Stepwise redesign of a nanobody against the Gene 85 protein

The target is the Gene 85 protein from Caudoviricetes, the tailed bacterial viruses; the sequence shown may be a single domain of it. The binder is a nanobody, a small antibody domain that grips mainly through three loops, CDR1, CDR2 and CDR3. Residues are numbered sequentially along each chain.

Target: MTEELVNHLFEAIVVENVKRANANMAEPYNHSVYKFHEDRIDRLVTTLADGNEALRDQFYEALFDITWDGVAWAKKVFAEISRDIAEG

Starting binder: QVQLVESGGGLAQAGGSLRLSCAASGRLLSSDTIAWFRQPPGKEREFVAAGLWSSDRAYYADSVKGRFTISRDNAKNTVYLQMNSLKPEDTAVYYCAAGGGVKGPRREQYDYWGQGTQVTVSS

Backbone model:
Amino acid sequence: MTEELVNHLFEAIVVENVKRANANMAEPYNHSVYKFHEDRIDRLVTTLADGNEALRDQFYEALFDITWDGVAWAKKVFAEISRDIAEG
Amino acid sequence: QVQLVESGGGLAQAGGSLRLSCAASGRLLSSDTIAWFRQPPGKEREFVAAGLWSSDRAYYADSVKGRFTISRDNAKNTVYLQMNSLKPEDTAVYYCAAGGGVKGPRREQYDYWGQGTQVTVSS
Repeated sequence: MTEELVNHLFEAIVVENVKRANANMAEPYNHSVYKFHEDRIDRLVTTLADGNEALRDQFYEALFDITWDGVAWAKKVFAEISRDIAEG
Repeated sequence: QVQLVESGGGLAQAGGSLRLSCAASGRLLSSDTIAWFRQPPGKEREFVAAGLWSSDRAYYADSVKGRFTISRDNAKNTVYLQMNSLKPEDTAVYYCAAGGGVKGPRREQYDYWGQGTQVTVSS
């Protein structure tokens, strides 16, 4: 149950970040769309981290890399974070 | 509620170095993005570099990769831009910017801005 919720929240973060990345690259740029997905990501990360600041920092480090490095790299980093959550 | 003040600008020769500082007043969170932008004469403000406040994660515009380095001193609440191998094309007003969470290269994504510091590189 707890693991299922974690996986669901994690999947939701990945989906929202794809939408945010698309908004970031769009022409013309629509900041309201970018901000909408950014806010959803922030709420999901807050829920998933559940007061664990180190875990929250790990999520934002991964999101920084995804934002700047691309989707393929993101899959590798999020897999590492999922293992950390499961083991911690 | 964050105020940013840039300093360290000035005149440099081509091939020289400068270090810009961005002092923040108010609290920066570990997940905040801090970025440098610049506005060359007669051009629009353009992205230079970004990093997370509490991480070594950083990204650089292609035009400055290998020459510029973003860093921070959390104890001093300050972000730096080390600029090496300066070129006349680096002449611009340099701005420090910050925003909550992970941001991208667009100026609209950043909530707080400094007043800018002039960098002039002569040939």

The starting design sat on a largely helical surface of the target. In CDR1, S30 and S31 made hydrogen bonds to target D57 and R56. In CDR2, L52 and Y59 lay against F64, with L52 also meeting E61 and Y59 meeting W68, while R57 formed salt bridges with E61 and D65. Framework residue F47 also met W68. CDR3 supplied the rest: V102 in a largely nonpolar patch around Y60, L63 and F64, K103 paired with E38, P105 against W68, and R106, E108 and Q109 around N24, Y29 and H31. Both the structures and the effects on binding described here were computed, and none was measured in an experiment.

The first step combined V102P, K103A and R106N, all in CDR3. V102 packed against target Y60, L63, F64 and T67, and its backbone bonded to R20 and Y34. K103 held a salt bridge with E38, and the side chain of R106 paired with E27 and bonded to the backbone of N24 and A26. The predicted effect on the binder's hold was a plainly looser one, so the starting design remained the running best. The new side chains could not be placed reliably. A likely contributor was lost charge, since neither alanine nor asparagine can form the salt bridges of the residues they replaced.

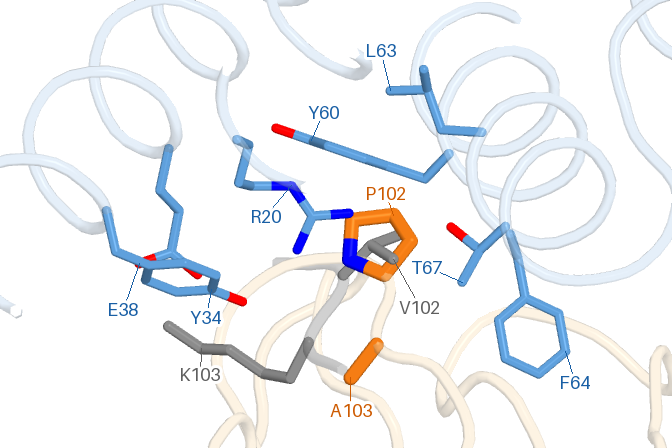
V102P and K103A near target residues R20, E38, Y60 and F64, with the old side chains in gray, the new ones in orange and the target in blue. Here and below, any dashes link polar atoms that lie close in one sampled model; the text counts only contacts that most of the models share.

The next step joined G99A, V102I and K103R. G99 had no steady contact with the target; V102 and K103 had the roles just described. Isoleucine is larger than valine, and arginine keeps lysine's positive charge. With these replacements, the overall complex was predicted to be more loosely bound, and the starting design was kept. No trustworthy placement emerged for the new residues. Extra bulk at 102 may have crowded the patch, though the step did not isolate it.

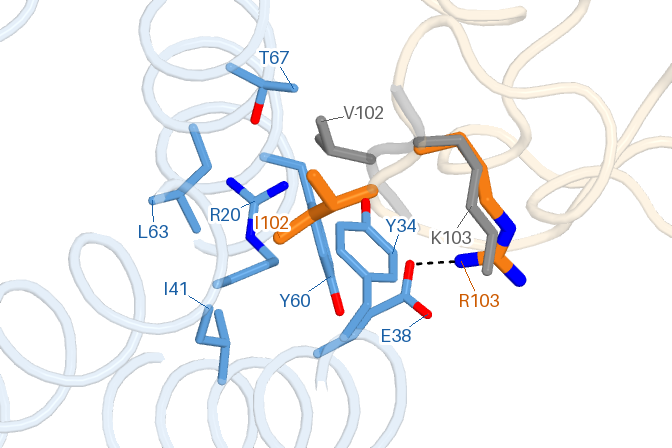
V102I and K103R beside target residues R20, E38, Y60 and L63.

S31R, R106Y and Q109H came next. S31 bonded to target R56 and packed on Y60; R106 reached E27, Y29 and the backbone of N24 and A26; Q109 bonded to N24 and Y29 and also lay against H31 and Y34. Following these replacements, the target was predicted to be bound worse than by the running best, which was still the starting design. The model left the new contacts unsettled. One plausible cost was a positive arginine at 31 close to the target's own R56.

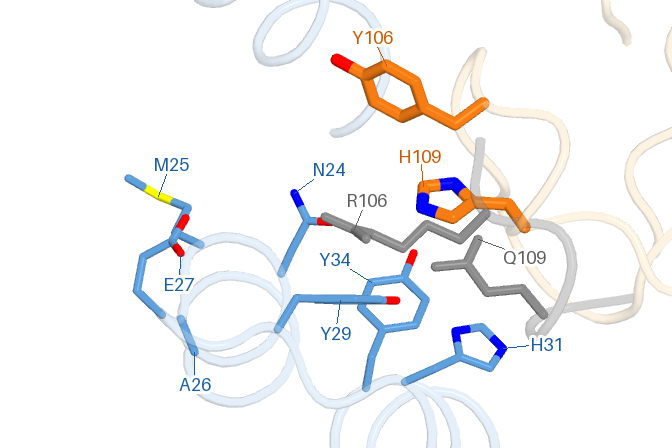
R106Y and Q109H near target residues N24, E27, Y29 and H31.

A smaller step paired R106N with Q109H, changing the same CDR3 residues that dealt with E27, Y29 and N24. The target was predicted to associate less readily with this variant than with the running best, by a plain margin, and the starting design stood. The new side chains had no dependable position. Asparagine is shorter than arginine and uncharged, so it probably could not replace the reach toward E27, but the pairing leaves the blame shared.

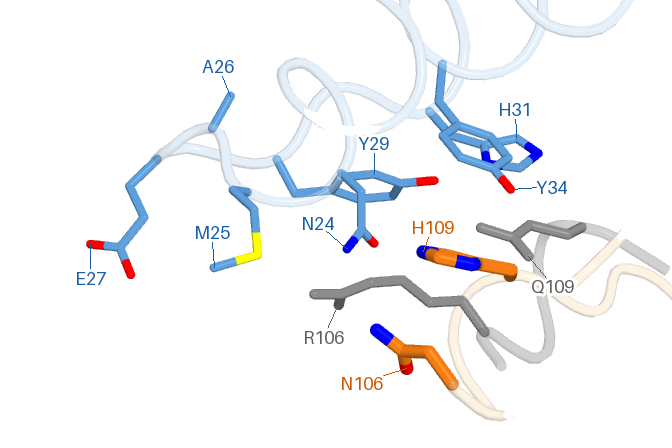
R106N and Q109H near target residues N24, E27, Y29 and Y34.

The following step made S55R, G101L and R106F. S55 packed on target E61, G101 only grazed Y60, and R106 had its salt bridge with E27 and its contact with Y29. The variant was predicted to be probably indistinguishable from the running best, so none of its replacements was carried forward. R55 formed a salt bridge with E61, L101 met E38, D42 and Y60, and F106 lay against N24 and Y29. Meanwhile binder R57 lost its contacts with E61. The new contacts and the lost ones may have roughly cancelled.

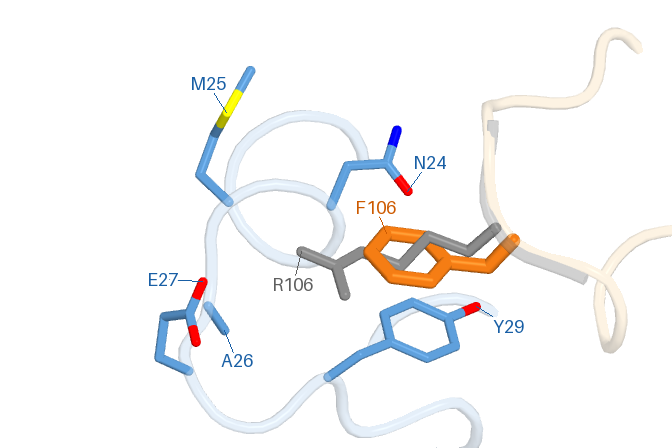
R106F near target residues N24, A26, E27 and Y29.

A50G, V102Y and G104D were then tried together. A50 brushed target F64 and W68, V102 filled the patch around Y60, L63 and F64, and G104 lay lightly against N24, Y34 and W68. The prediction pointed to a possible affinity loss, and a large one, leaving the starting design in place. The new residues were not placed with confidence. Tyrosine is much larger than valine, and may not have fitted where V102 had been.

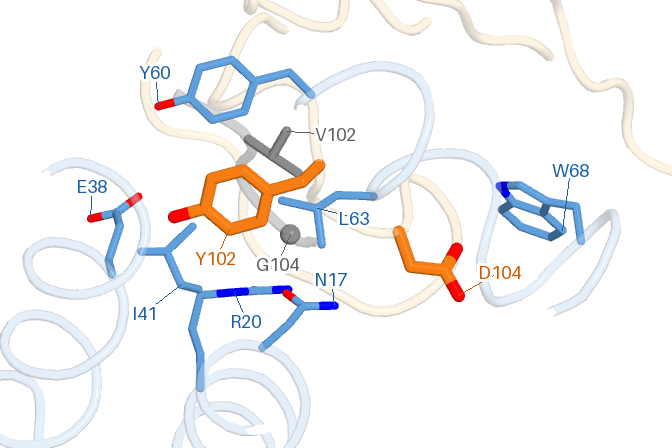
V102Y and G104D near target residues R20, E38, Y60 and W68.

S55A, Y59L and K103Y formed the next step. S55 touched target E61, the aromatic ring of Y59 packed on F64 and W68, and K103 paired with E38. The predicted effect on the binder's hold was a much looser one, and the running best did not change. No firm contacts could be assigned to the new side chains. Tyrosine at 103 cannot supply the positive charge that had faced E38, which may explain part of the loss.

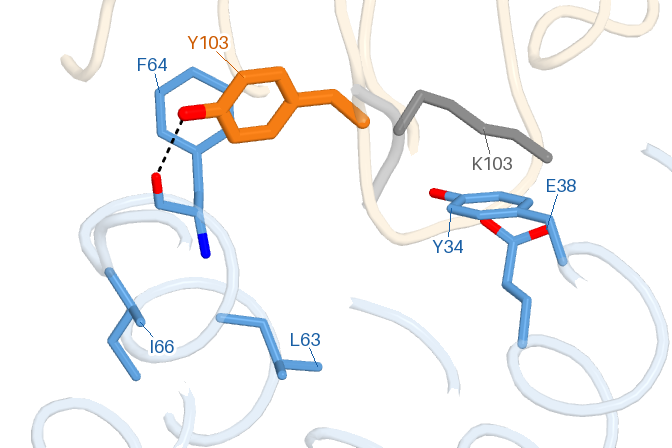
K103Y near target residues Y34, E38, L63 and F64.

Next came L52V, V102F and G104P. L52 packed on target E61 and F64; V102 and G104 sat as before, one in the nonpolar patch and the other close to N24, Y34 and W68. With these replacements, the overall complex was predicted to be far more loosely bound, and the starting design was retained. The model could not settle the new contacts. Phenylalanine is nonpolar like valine but considerably larger, so size may again have mattered at 102.

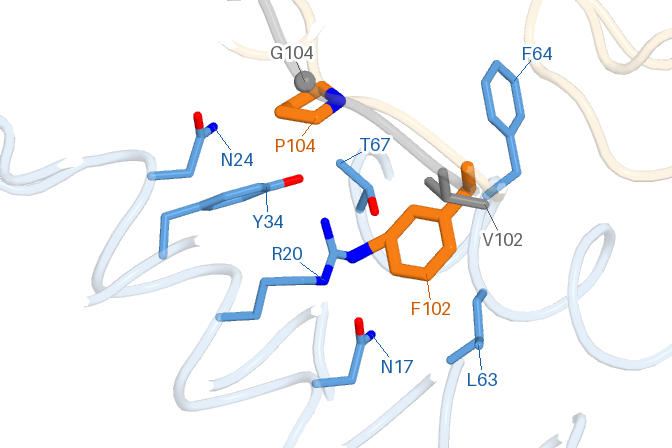
V102F and G104P near target residues R20, N24, Y34 and F64.

The step after that took L52R, R57K and G104D. L52 gave a nonpolar contact to target F64, R57 made salt bridges with E61 and D65, and G104 had only light contacts. Following these replacements, the target was predicted to be bound far worse than by the running best, so the starting design was kept. None of the new positions was reliable. A charged residue at 52 might have been expected to suit E61, so the contacts do not readily explain the result.

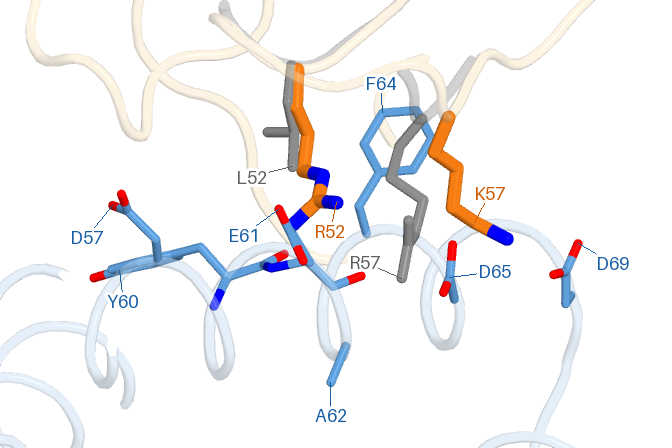
L52R and R57K near target residues E61, F64 and D65, with the variant laid onto the earlier design's pose.

E108D and Q109H were paired next. E108 packed on target Y29 and H31 and made a backbone hydrogen bond to H31, while Q109 bonded to N24 and Y29. The target was predicted to associate with this variant about as readily as with the running best, and the starting design was carried on. D108 kept its backbone bond and its contact with Y29, and H109 kept its bonds to N24 and Y29. That conservation probably accounts for the small effect.

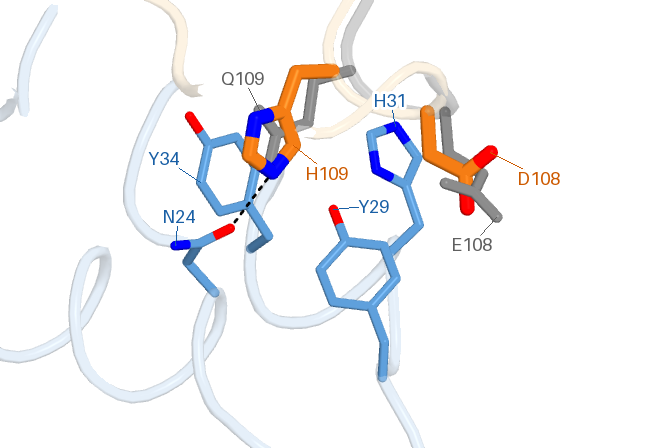
E108D and Q109H near target residues N24, Y29, H31 and Y34.

Y59F, G100R and V102P made up the next step. Y59 packed on target F64 and W68, G100 barely met E38, and V102 occupied the patch around Y60 and F64 with backbone bonds to R20 and Y34. The variant was predicted to be probably tighter than the running best, by a plain margin, and it became the new running best with all its replacements. F59 still packed on F64, R100 found no steady partner, and P102 kept its backbone bond to R20 and its packing on Y60 and F64. Other contacts were lost, including the salt bridge between R57 and E61, so the contacts do not explain the gain.

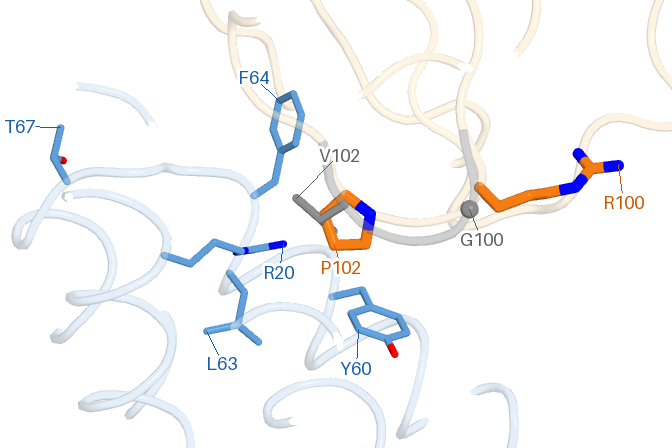
G100R and V102P near target residues R20, Y60, L63 and F64.

On this new background, A50G was combined with R106G. A50 lightly touched target F64, and R106 still paired with E27, packed on Y29 and bonded to the backbone of N24 and A26. The prediction was of a possible affinity loss, again large, and the running best was unchanged. The new residues had no settled pose. Glycine has no side chain with which to replace arginine's contacts, a likely part of the cost.

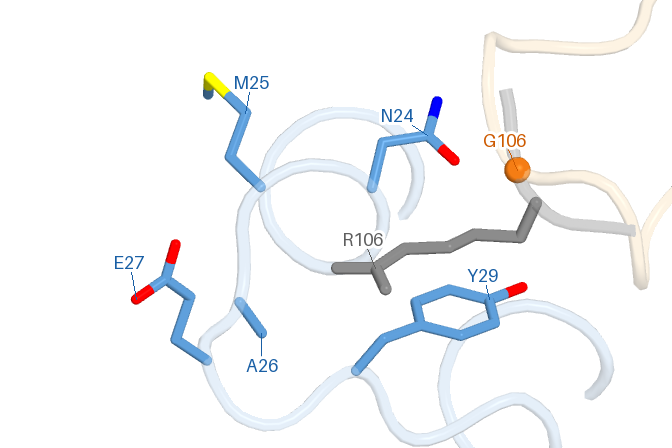
R106G near target residues N24, A26, E27 and Y29.

E108N and Q109E were next. E108 packed on target Y29 and H31 with a backbone bond to H31; Q109 bonded to N24 and Y29 and packed on Y34. The predicted effect on the binder's hold was a much looser one, and the replacements were dropped. N108 bonded to N24 but lost the backbone bond to H31, while E109 only packed on N24 and Y34. The loss of hydrogen bonds at 109, where a neutral side chain had become an acid, may have contributed.

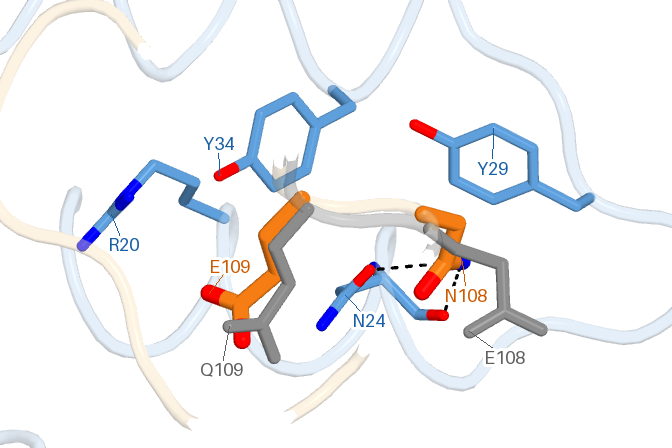
E108N and Q109E near target residues R20, N24, Y29 and Y34, with the old binder laid onto the new pose.

The next step brought together S31Q, G51E and G104N. In the running best, S31 packed on target Y60, G51 brushed F64, and G104 lay lightly against N24 and Y34. With these replacements, the overall complex was predicted to be far more loosely bound, and the running best stayed as it was. The model offered no reliable contacts for the new side chains. Adding bulk at two glycines close to the target may have disturbed the fit.

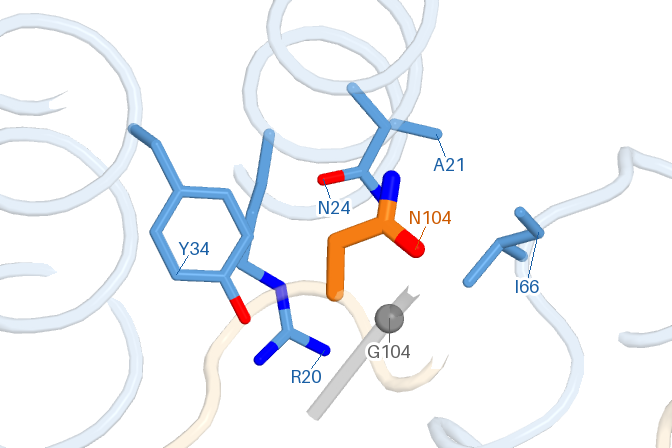
G104N near target residues R20, N24 and Y34, with the variant laid onto the earlier design's pose.

S31T and E108S followed. S31 packed on target Y60, and E108 on Y29 and H31, with its backbone bonded to H31. Following these replacements, the target was predicted to be bound worse than by the running best, which was therefore kept. T31 still packed on Y60, and S108 kept the backbone bond but lost the packing on Y29 and H31. Serine's shorter side chain probably explains that lost packing, and perhaps some of the weaker prediction.

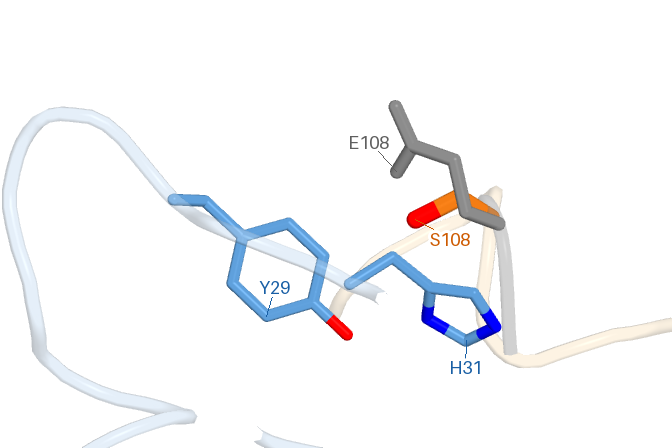
E108S near target residues Y29 and H31.

L29S was then paired with R106K. L29 had no steady contact with the target, whereas R106 paired with E27, packed on Y29 and bonded to the backbone of N24 and A26. The target was predicted to associate more readily with this variant than with the running best, by a plain margin, and both replacements were carried forward. S29 lightly touched R56 and D57, and neighboring S31 gained a hydrogen bond to D57. K106 packed on N24 and Y29, without arginine's other contacts. Small, polar serine may have suited the charged surface near 29 better than leucine.

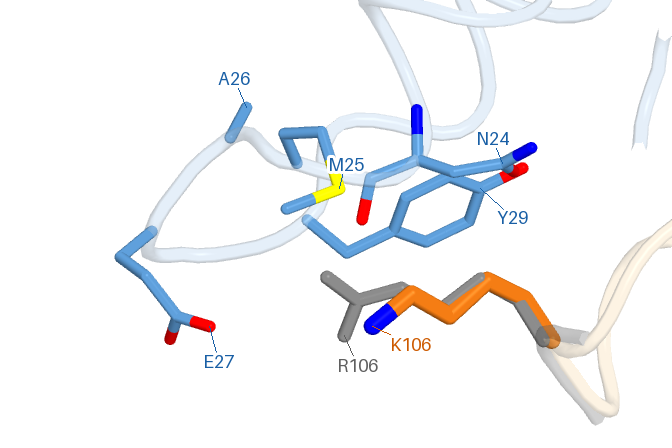
R106K near target residues N24, A26, E27 and Y29.

The next step made S29L, K106N and Q109H, restoring the original leucine at 29. S29 lay near target R56 and D57, K106 packed on N24 and Y29, and Q109 bonded to those same residues, N24 and Y29. The variant was predicted to be probably looser than the running best, by a large margin, and was set aside. The new side chains lacked a dependable placement. Asparagine is shorter than lysine and has no charge, so reach at 106 may have been lost, though the other replacements could also have contributed.

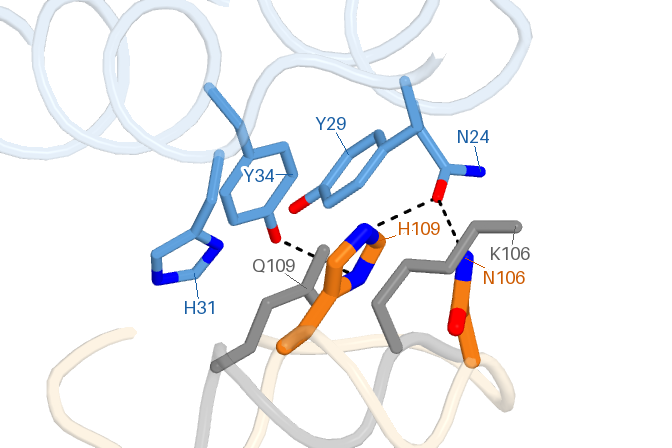
K106N and Q109H near target residues N24, Y29, H31 and Y34.

L52D and P102R were tried next. L52 packed on target E61 and F64, while P102 lay against Y60 and F64 with its backbone bonded to R20. The prediction was of a possible affinity loss, a large one, and the running best stood. No firm pose was found for either new residue. Each put a charge near a like charge on the target, aspartate by E61 and arginine by R20, which is a plausible reason for the result.

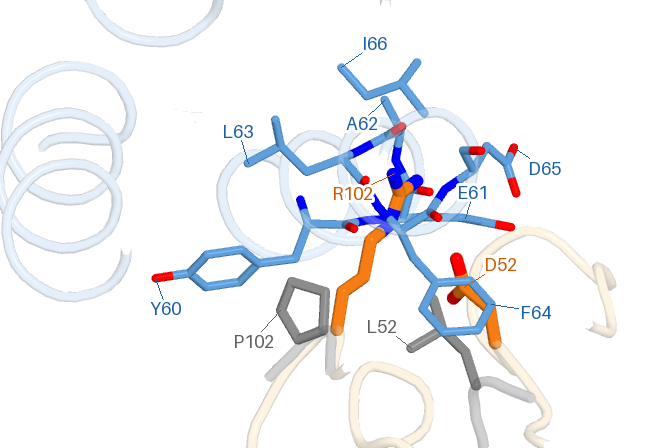
L52D and P102R near target residues Y60, E61, L63 and F64, with the variant laid onto the earlier design's pose.

The overall best was therefore the variant that carried L29S, Y59F, G100R, V102P and R106K. It was predicted to bind far better than the starting design, although its modelled interface deserves only moderate confidence.

Final binder: QVQLVESGGGLAQAGGSLRLSCAASGRLSSSDTIAWFRQPPGKEREFVAAGLWSSDRAFYADSVKGRFTISRDNAKNTVYLQMNSLKPEDTAVYYCAAGRGPKGPKREQYDYWGQGTQVTVSS

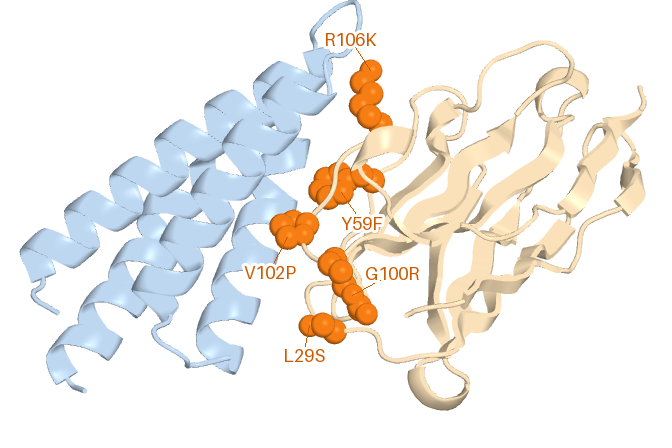
The whole complex, with the target in pale blue, the binder in pale orange and the side chains that differ from the start as orange spheres.

Taken together, the predictions favor a binder that matches a nonpolar and aromatic patch on the target, made by Y60, F64 and W68, and the charged and polar residues around it. Binder position 52 is best left as leucine against F64, since valine, arginine and aspartate all appeared in much weaker variants. Position 59 favors an aromatic ring, and position 102 a compact nonpolar residue: proline was part of an improvement, whereas larger side chains there always came with losses. Lysine at 103 suits E38, and every replacement of it came in a losing combination. R57, facing D65, is also worth keeping, though it was tested only once.

At 106, a long side chain seems useful. Lysine was part of an improvement and phenylalanine of a neutral result, while asparagine and glycine appeared only in weaker variants. Position 108 tolerated aspartate but not, in the combinations tried, serine or asparagine. Glutamine at 109 serves N24 and Y29 well; histidine can keep those bonds, but glutamate did not. Small serines at 29 and 31 suit the surface near R56 and D57. The changes to avoid are added bulk at G104, large or charged residues at 102, and an acid at 52 beside E61. Because replacements were nearly always tested in company, these are preferences to test one at a time, not settled rules.